Refining a nanobody against a BrnT family toxin

The target is a bacterial BrnT family toxin, or possibly one domain of it: MEFEYDSNKSVINKQKHGVDFEEAKTIWSNTHVKLPAITEGEQRYMIIGKIKTRLFSCIFTTRDKKIRIISCRRSRTKERNIYHEKIKE

The starting binder is a nanobody (VHH) of 119 residues: DVQLVESGGGLVQAGGSLRLSCAASGFTFSNGYSYWGRQAPGKGREWVSGIETYLDEIAYASSVKGRFTISRDNAKNTLYLQMNNLKPEDTALYYCAKYPGIYSLSEYWGQGTQVTVSS

The site has two main parts. The target's strands present V33 through I38, along with Q43, Y45 and M46, while its helical portion presents K78, E79, I82 and K86. The starting binder meets both through CDR2 and CDR3, with further contacts from CDR1 and the framework. Numbering is sequential along each chain and follows no antibody scheme.

Every structure and outcome here is a computed prediction, and none is a laboratory measurement. Each variant is made from, and compared with, the parent sequence, meaning the best design so far.

1. Y99→Q and L105→Y alter CDR3, where Y99 rests on target P36 and L105 lies against target K34, L35 and Y45. Following these mutations, the complex shows impaired predicted binding. The binder cannot be placed with confidence, so no contacts explain the result or separate the two mutations.

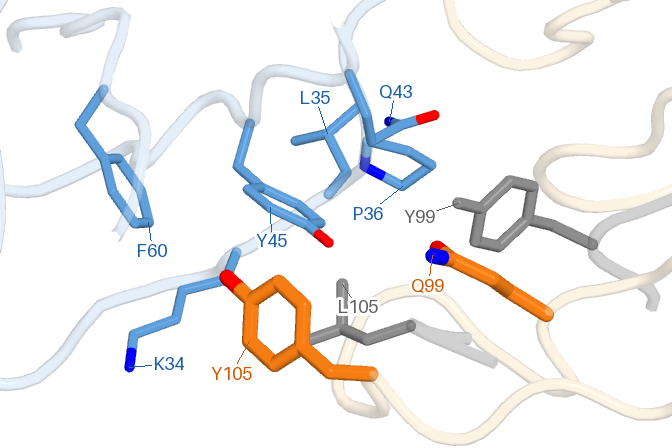
L105→Y and Y99→Q near target K34, L35, P36 and Y45, with old side chains gray, new ones orange and target residues blue. These views use one predicted model apiece and draw its polar contacts as dashes; some don't hold up in repeat predictions, and the text doesn't count them.

2. E52→D shortens a CDR2 residue that touches target I38, and I102→W enlarges a CDR3 residue that grazes target K34, L35 and P36. The variant's modelled grip is looser than before. Again no reliable pose emerges, and the cause stays open.

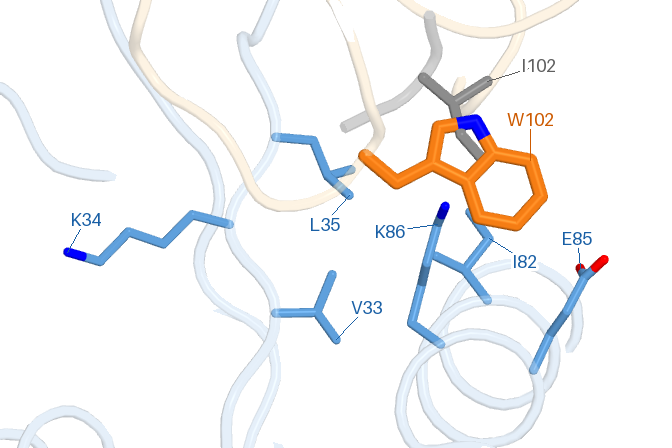
I102→W near target K34, L35 and I82.

3. Y103→F removes the hydroxyl from a CDR3 ring that sits against target V33, I82 and K86. With this mutation, predicted affinity stays about where it was, and the parent sequence is kept. Phenylalanine touches the same residues, suggesting that the ring does the work.

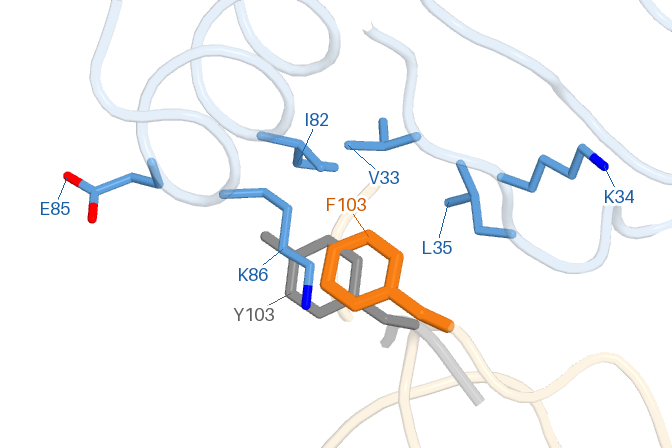
Y103→F beside target V33, I82 and K86.

4. E57→Q, L105→M and E107→P come together. In CDR2, E57 touches target I38; in CDR3, L105 meets target K34, L35 and Y45, while E107 has no lasting contact. Against the parent sequence, the advantage in predicted binding goes to the variant, and all three mutations are carried forward. The contact partners are unchanged and do not explain the gain. Removing two negative charges or supplying a more flexible methionine might help, but no mutation is isolated.

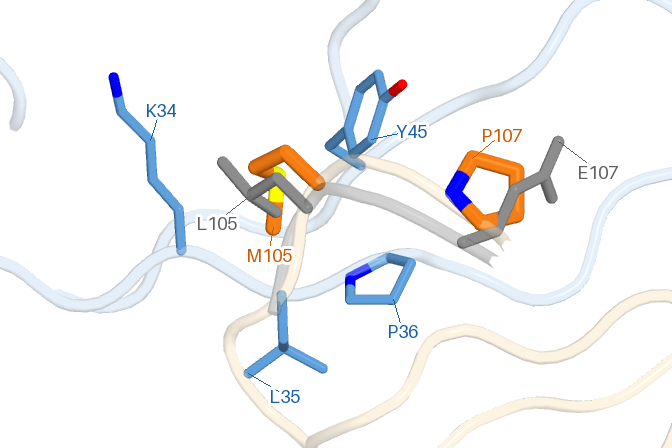
L105→M and E107→P, with target K34, L35 and Y45.

5. E52→N is paired with Y103→F. Beforehand, E52 leans on target I38, and Y103 on target V33 and K86. Versus the parent sequence, the variant is predicted to be the stronger binder, and both mutations are kept. N52 hydrogen-bonds to the backbone of target P36, and F103 also reaches target I82. Binder Y33 gains a hydrogen bond to target Q43, and framework W47 moves from target T39 and E40 to I38. Since Y103→F alone was neutral, the new amide, a donor that glutamate lacks, is the likelier contributor, although the background has changed.

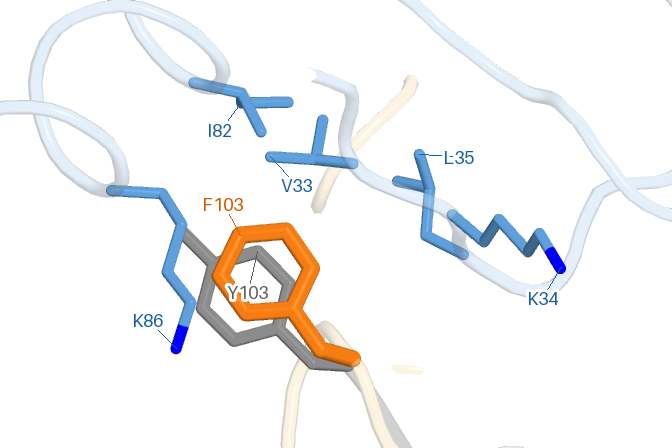
Y103→F among target V33, L35, I82 and K86.

6. Y54→L replaces a CDR2 ring that brushes target L35, K78 and I82, while M105→W replaces a side chain lying on target K34 and Y45. Following these mutations, computed binding is severely impaired. L54 touches target L35 and W105 keeps methionine's partners, but binder I102 loses target L35 and I82. The bulky tryptophan may displace CDR3, or the lost ring may matter.

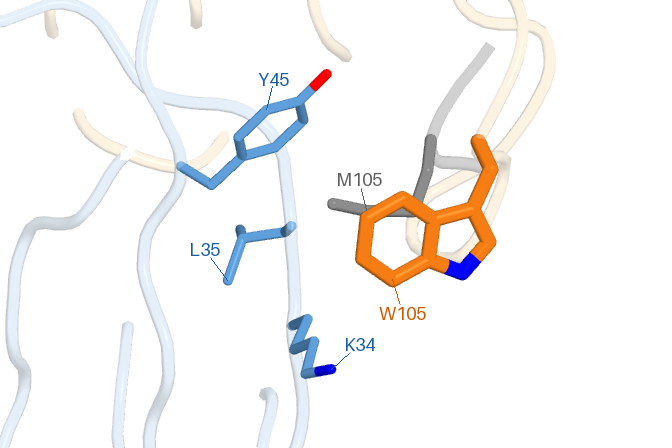
M105→W beside target K34, L35 and Y45.

7. Y33→V, Y54→D and D56→E span CDR1 and CDR2. Y33 contacts target P36, I38 and Q43, Y54 only skims the surface, and D56 forms a salt bridge with target K78. The variant's predicted grip is looser than before. E56 preserves the bridge, V33 gives up target Q43, and D54 hardly reaches target K78. Binder L55 also loses target L35 and A37. A carboxylate at 54 may suit this nonpolar patch poorly, though any of the mutations could be responsible.

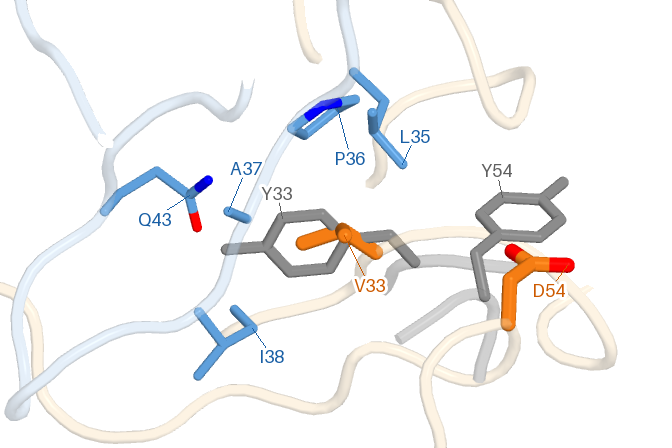
Y33→V and Y54→D near target L35, P36, I38 and Q43.

8. F103→L puts an aliphatic side chain in place of the ring touching target V33, I82 and K86. With this mutation, predicted affinity falls. Leucine retains only target K86. Hydrophobicity alone seems insufficient, and spanning this patch probably takes the reach of an aromatic ring.

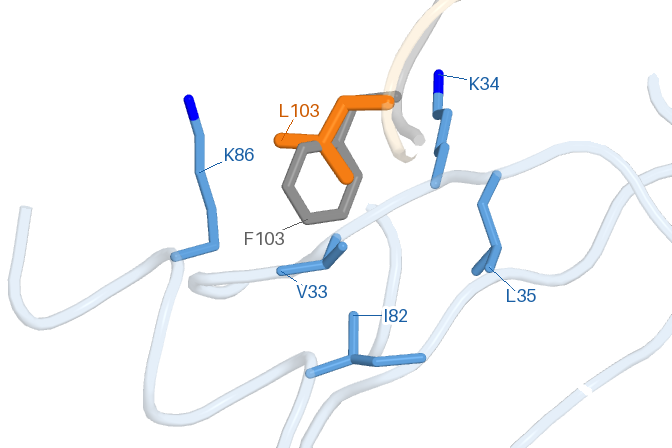
F103→L beside target V33, I82 and K86.

9. Q57→E and F103→Y restore two starting residues. Q57 lies against target I38 and hydrogen-bonds to its backbone, and F103 covers target V33, I82 and K86. In modelled binding, the advantage goes to the parent sequence. Both positions keep their contacts, and Y103 even adds hydrogen bonds to the backbone of target I82 and K86, although binder I102 loses target L35. Because the two rings tied earlier, suspicion falls on the charge at 57, without proof.

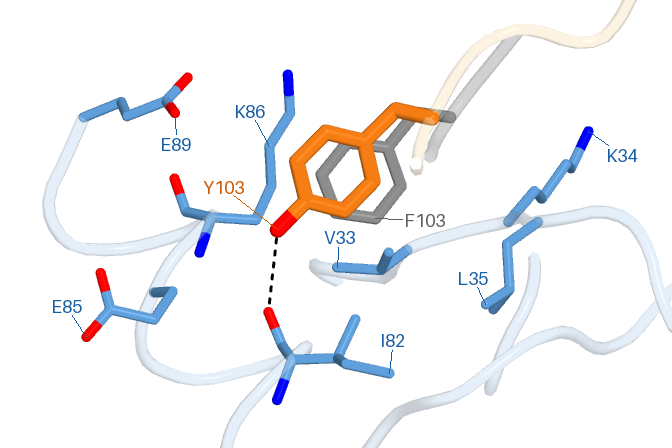
F103→Y with target V33, I82, E85 and K86.

10. I102→G removes a CDR3 side chain nestled against target L35 and I82. Versus the parent sequence, the variant is expected to be the weaker binder. G102 makes a backbone hydrogen bond to target K86, and binder Y54 and M105 pick up target L35. These gains apparently cannot repay the lost hydrophobic contact, and glycine may also loosen the loop.

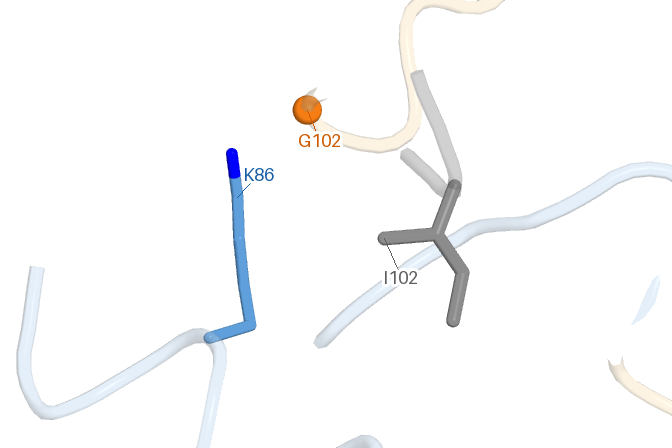
I102→G near target K86, with the old binder laid onto the new pose.

11. S34→A changes a CDR1 residue with no persistent target contact. Following the mutation, the complex shows essentially unchanged predicted binding, and the parent sequence stays. Alanine makes no lasting contact either, which probably explains the indifference.

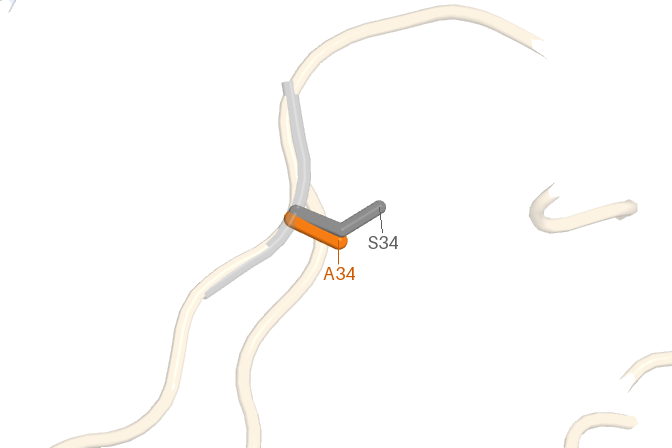
S34→A, with no target residue close enough to draw.

12. Y54→W enlarges the ring that lightly touches target L35, K78 and I82. The variant's computed grip is about as tight as before, so tyrosine is retained. Tryptophan only grazes target P36, K78 and I82, so the larger ring seems to fit without adding useful contact.

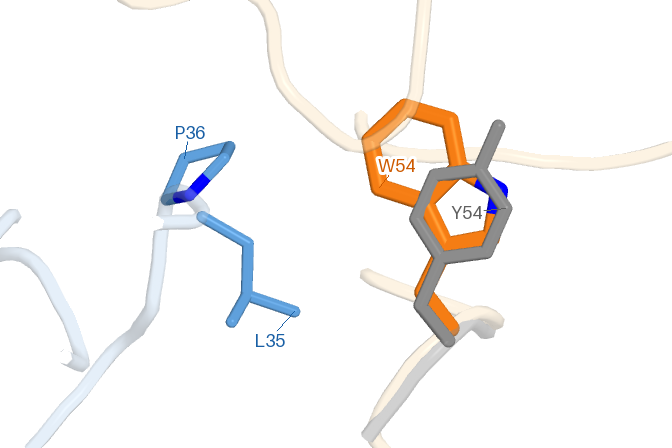
Y54→W near target L35 and P36.

13. Y33→G strips away a CDR1 side chain that presses on target P36, I38 and Q43 and hydrogen-bonds to the last. With this mutation, predicted affinity rises, and the variant becomes the parent sequence. G33 has no steady contact, but binder Y35 now meets target Q43, and binder Y54 settles on target L35 and hydrogen-bonds to the backbone of target P36. Binder N52 loses its own bond to that backbone, and binder I102 leaves target I82. A plausible reading is that the large ring, for all its contacts, keeps its neighbors from seating well.

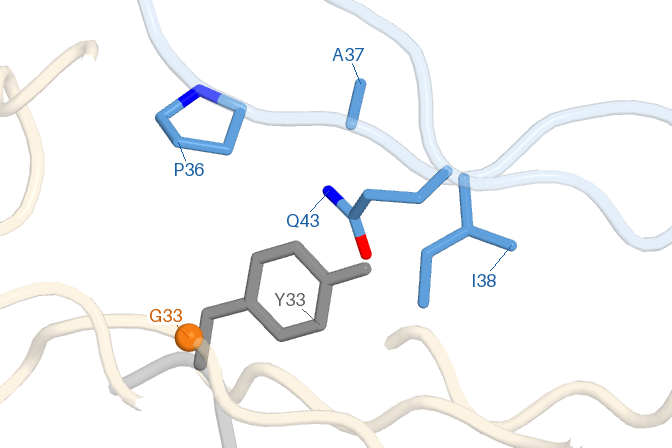
Y33→G beside target P36, I38 and Q43.

14. N31→T alters another CDR1 position that does not steadily engage the target. In predicted binding, variant and parent sequence roughly tie, and the mutation is not kept. Threonine also finds no steady partner, so this position probably contributes little.

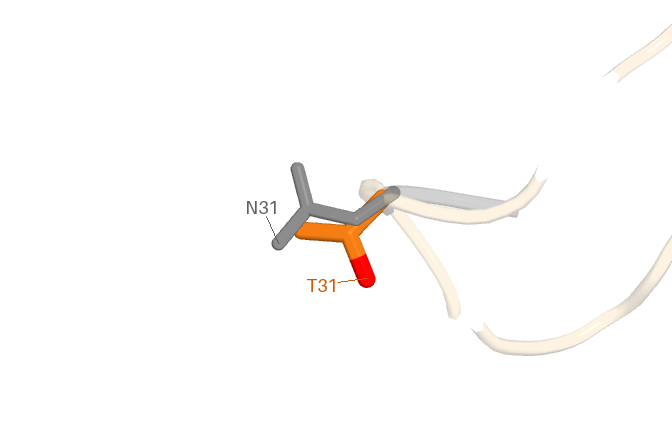
N31→T, with no target residue near enough to show.

15. Y54→R replaces the tyrosine that now lies on target L35 and P36 and bonds to the latter's backbone. Versus the parent sequence, the variant is predicted to bind more weakly. Arginine instead touches target I82 and forms a salt bridge with target E85. Backbone hydrogen bonds from binder T53 to target K78 and from binder M105 to target Y45 disappear. The new charge pair seems a poor exchange for a ring seated on the strand.

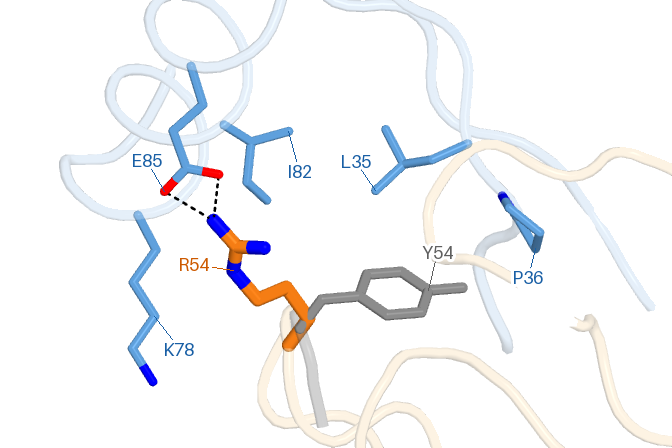
Y54→R with target L35, P36, I82 and E85.

16. L55→F enlarges a CDR2 side chain tucked against target L35, A37 and M46. Following the mutation, the complex shows greatly impaired modelled binding. Phenylalanine keeps target L35 but trades the other two for target I82. Binder Y54 loses target L35 and its hydrogen bond to target P36. The ring is probably too large for leucine's niche and pulls the adjoining loop out of position.

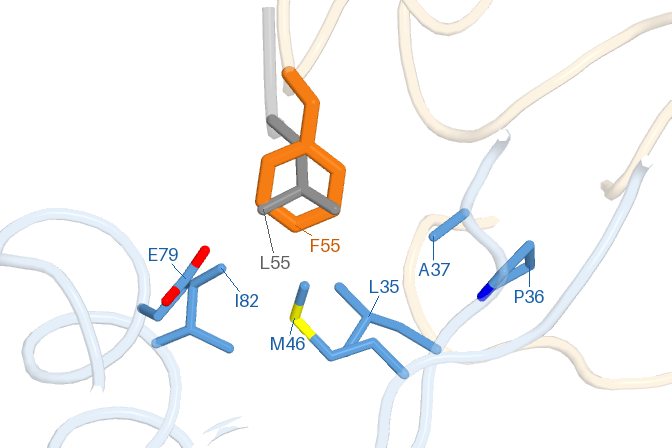
L55→F among target L35, A37, M46 and I82.

17. Q57→V and M105→L affect both CDR2 and CDR3. Q57 touches target I38 and bonds to its backbone; M105 lies on target K34 and Y45 and bonds to the latter through its own backbone. The variant's predicted grip is far looser than before. Both hydrogen bonds vanish, although V57 still touches target I38 and L105 adds target L35 and P36. Valine's side chain cannot replace the amide's bond, and branched leucine may seat CDR3 differently, but their effects cannot be separated.

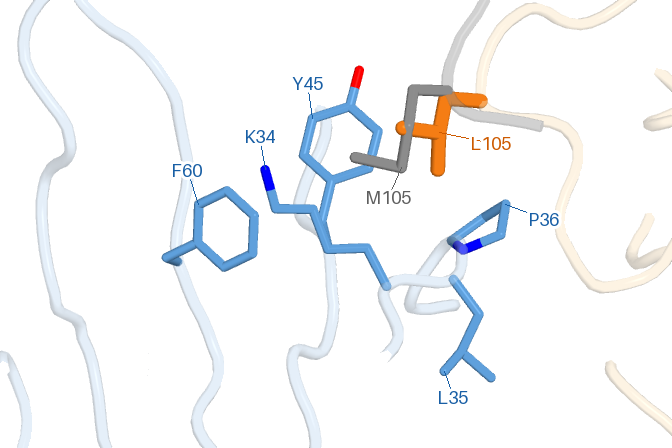
M105→L beside target K34, L35, P36 and Y45.

18. Y54→G deletes the side chain that covers target L35 and P36. With this mutation, computed affinity falls sharply. Glycine makes only glancing contact with target K78 and I82, and binder M105 loses its backbone bond to target Y45. Binder N52 takes over the hydrogen bond to target P36, which suggests that such a bond cannot substitute for the ring's packing.

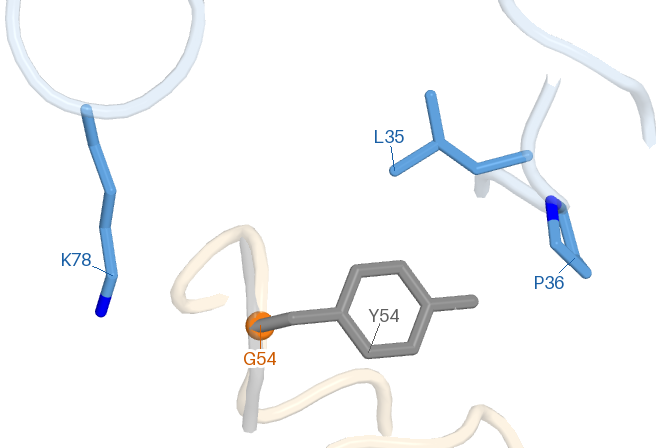
Y54→G near target L35, P36 and K78.

19. Y54→P, L55→N and Y99→R change three residues facing the strands. Y54 sits on target L35 and P36, L55 meets target L35, A37 and M46, and Y99 touches target P36 and hydrogen-bonds to target Y45. In predicted binding, the parent sequence holds a large advantage. The pose shifts: P54 meets target L35, M46 and I82, while N55 and R99 hydrogen-bond to target E79 and Q43, respectively. The new polar contacts probably cannot make up for disrupted packing, though no single mutation can be blamed.

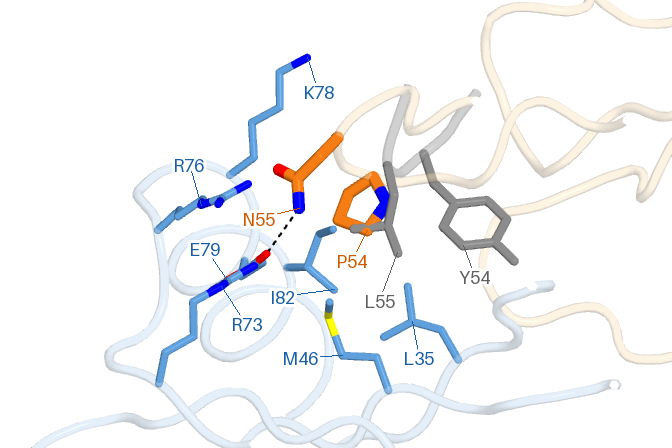
Y54→P and L55→N near target L35, M46, E79 and I82.

The best design overall is variant 13, which carries Y33→G, E52→N, E57→Q, Y103→F, L105→M and E107→P. It is predicted to bind far better than the start, with moderate confidence in the modelled interface.

Its sequence is: DVQLVESGGGLVQAGGSLRLSCAASGFTFSNGGSYWGRQAPGKGREWVSGINTYLDQIAYASSVKGRFTISRDNAKNTLYLQMNNLKPEDTALYYCAKYPGIFSMSPYWGQGTQVTVSS

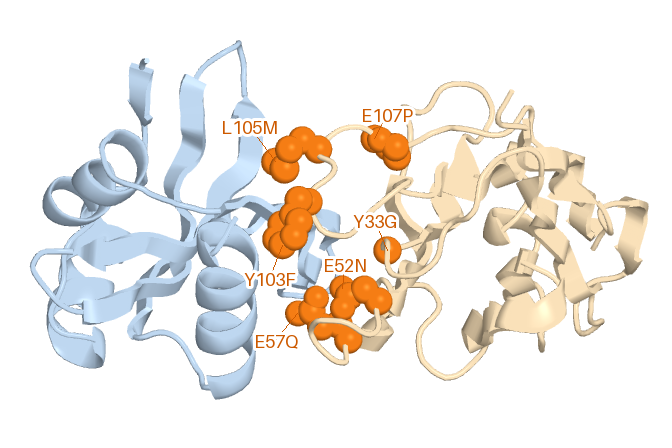
The whole final complex, with the target pale blue, the binder pale orange and side chains that differ from the start as orange spheres.

The predictions favor a binder that covers the target's strand from K34 to I38 with well-fitted side chains and hydrogen-bonds to its backbone. In CDR2, this means an aromatic ring at 54 over target L35 and P36, and leucine at 55 against target L35, A37 and M46. Neutral amides appear preferable to acids at binder positions 52 and 57, although neither was tested alone. Binder D56 supplies an acid for target K78, which the backbone of binder T53 also holds.

In CDR3, the favored arrangement has Y99 on target P36 and Y45, hydrophobic I102 on target L35, an aromatic ring at 103 against target I82 and K86, and M105 along target K34 and Y45. In CDR1, glycine at 33 is favored over tyrosine, apparently letting binder Y35 reach target Q43, where framework W47 also rests. Binder positions 31 and 34 tolerate the conservative changes tried.

The predictions argue against phenylalanine at binder position 55, arginine or glycine at 54, glycine at 102 and leucine at 103. They also caution against pursuing a new hydrogen bond or salt bridge at the cost of close packing on the target's strand.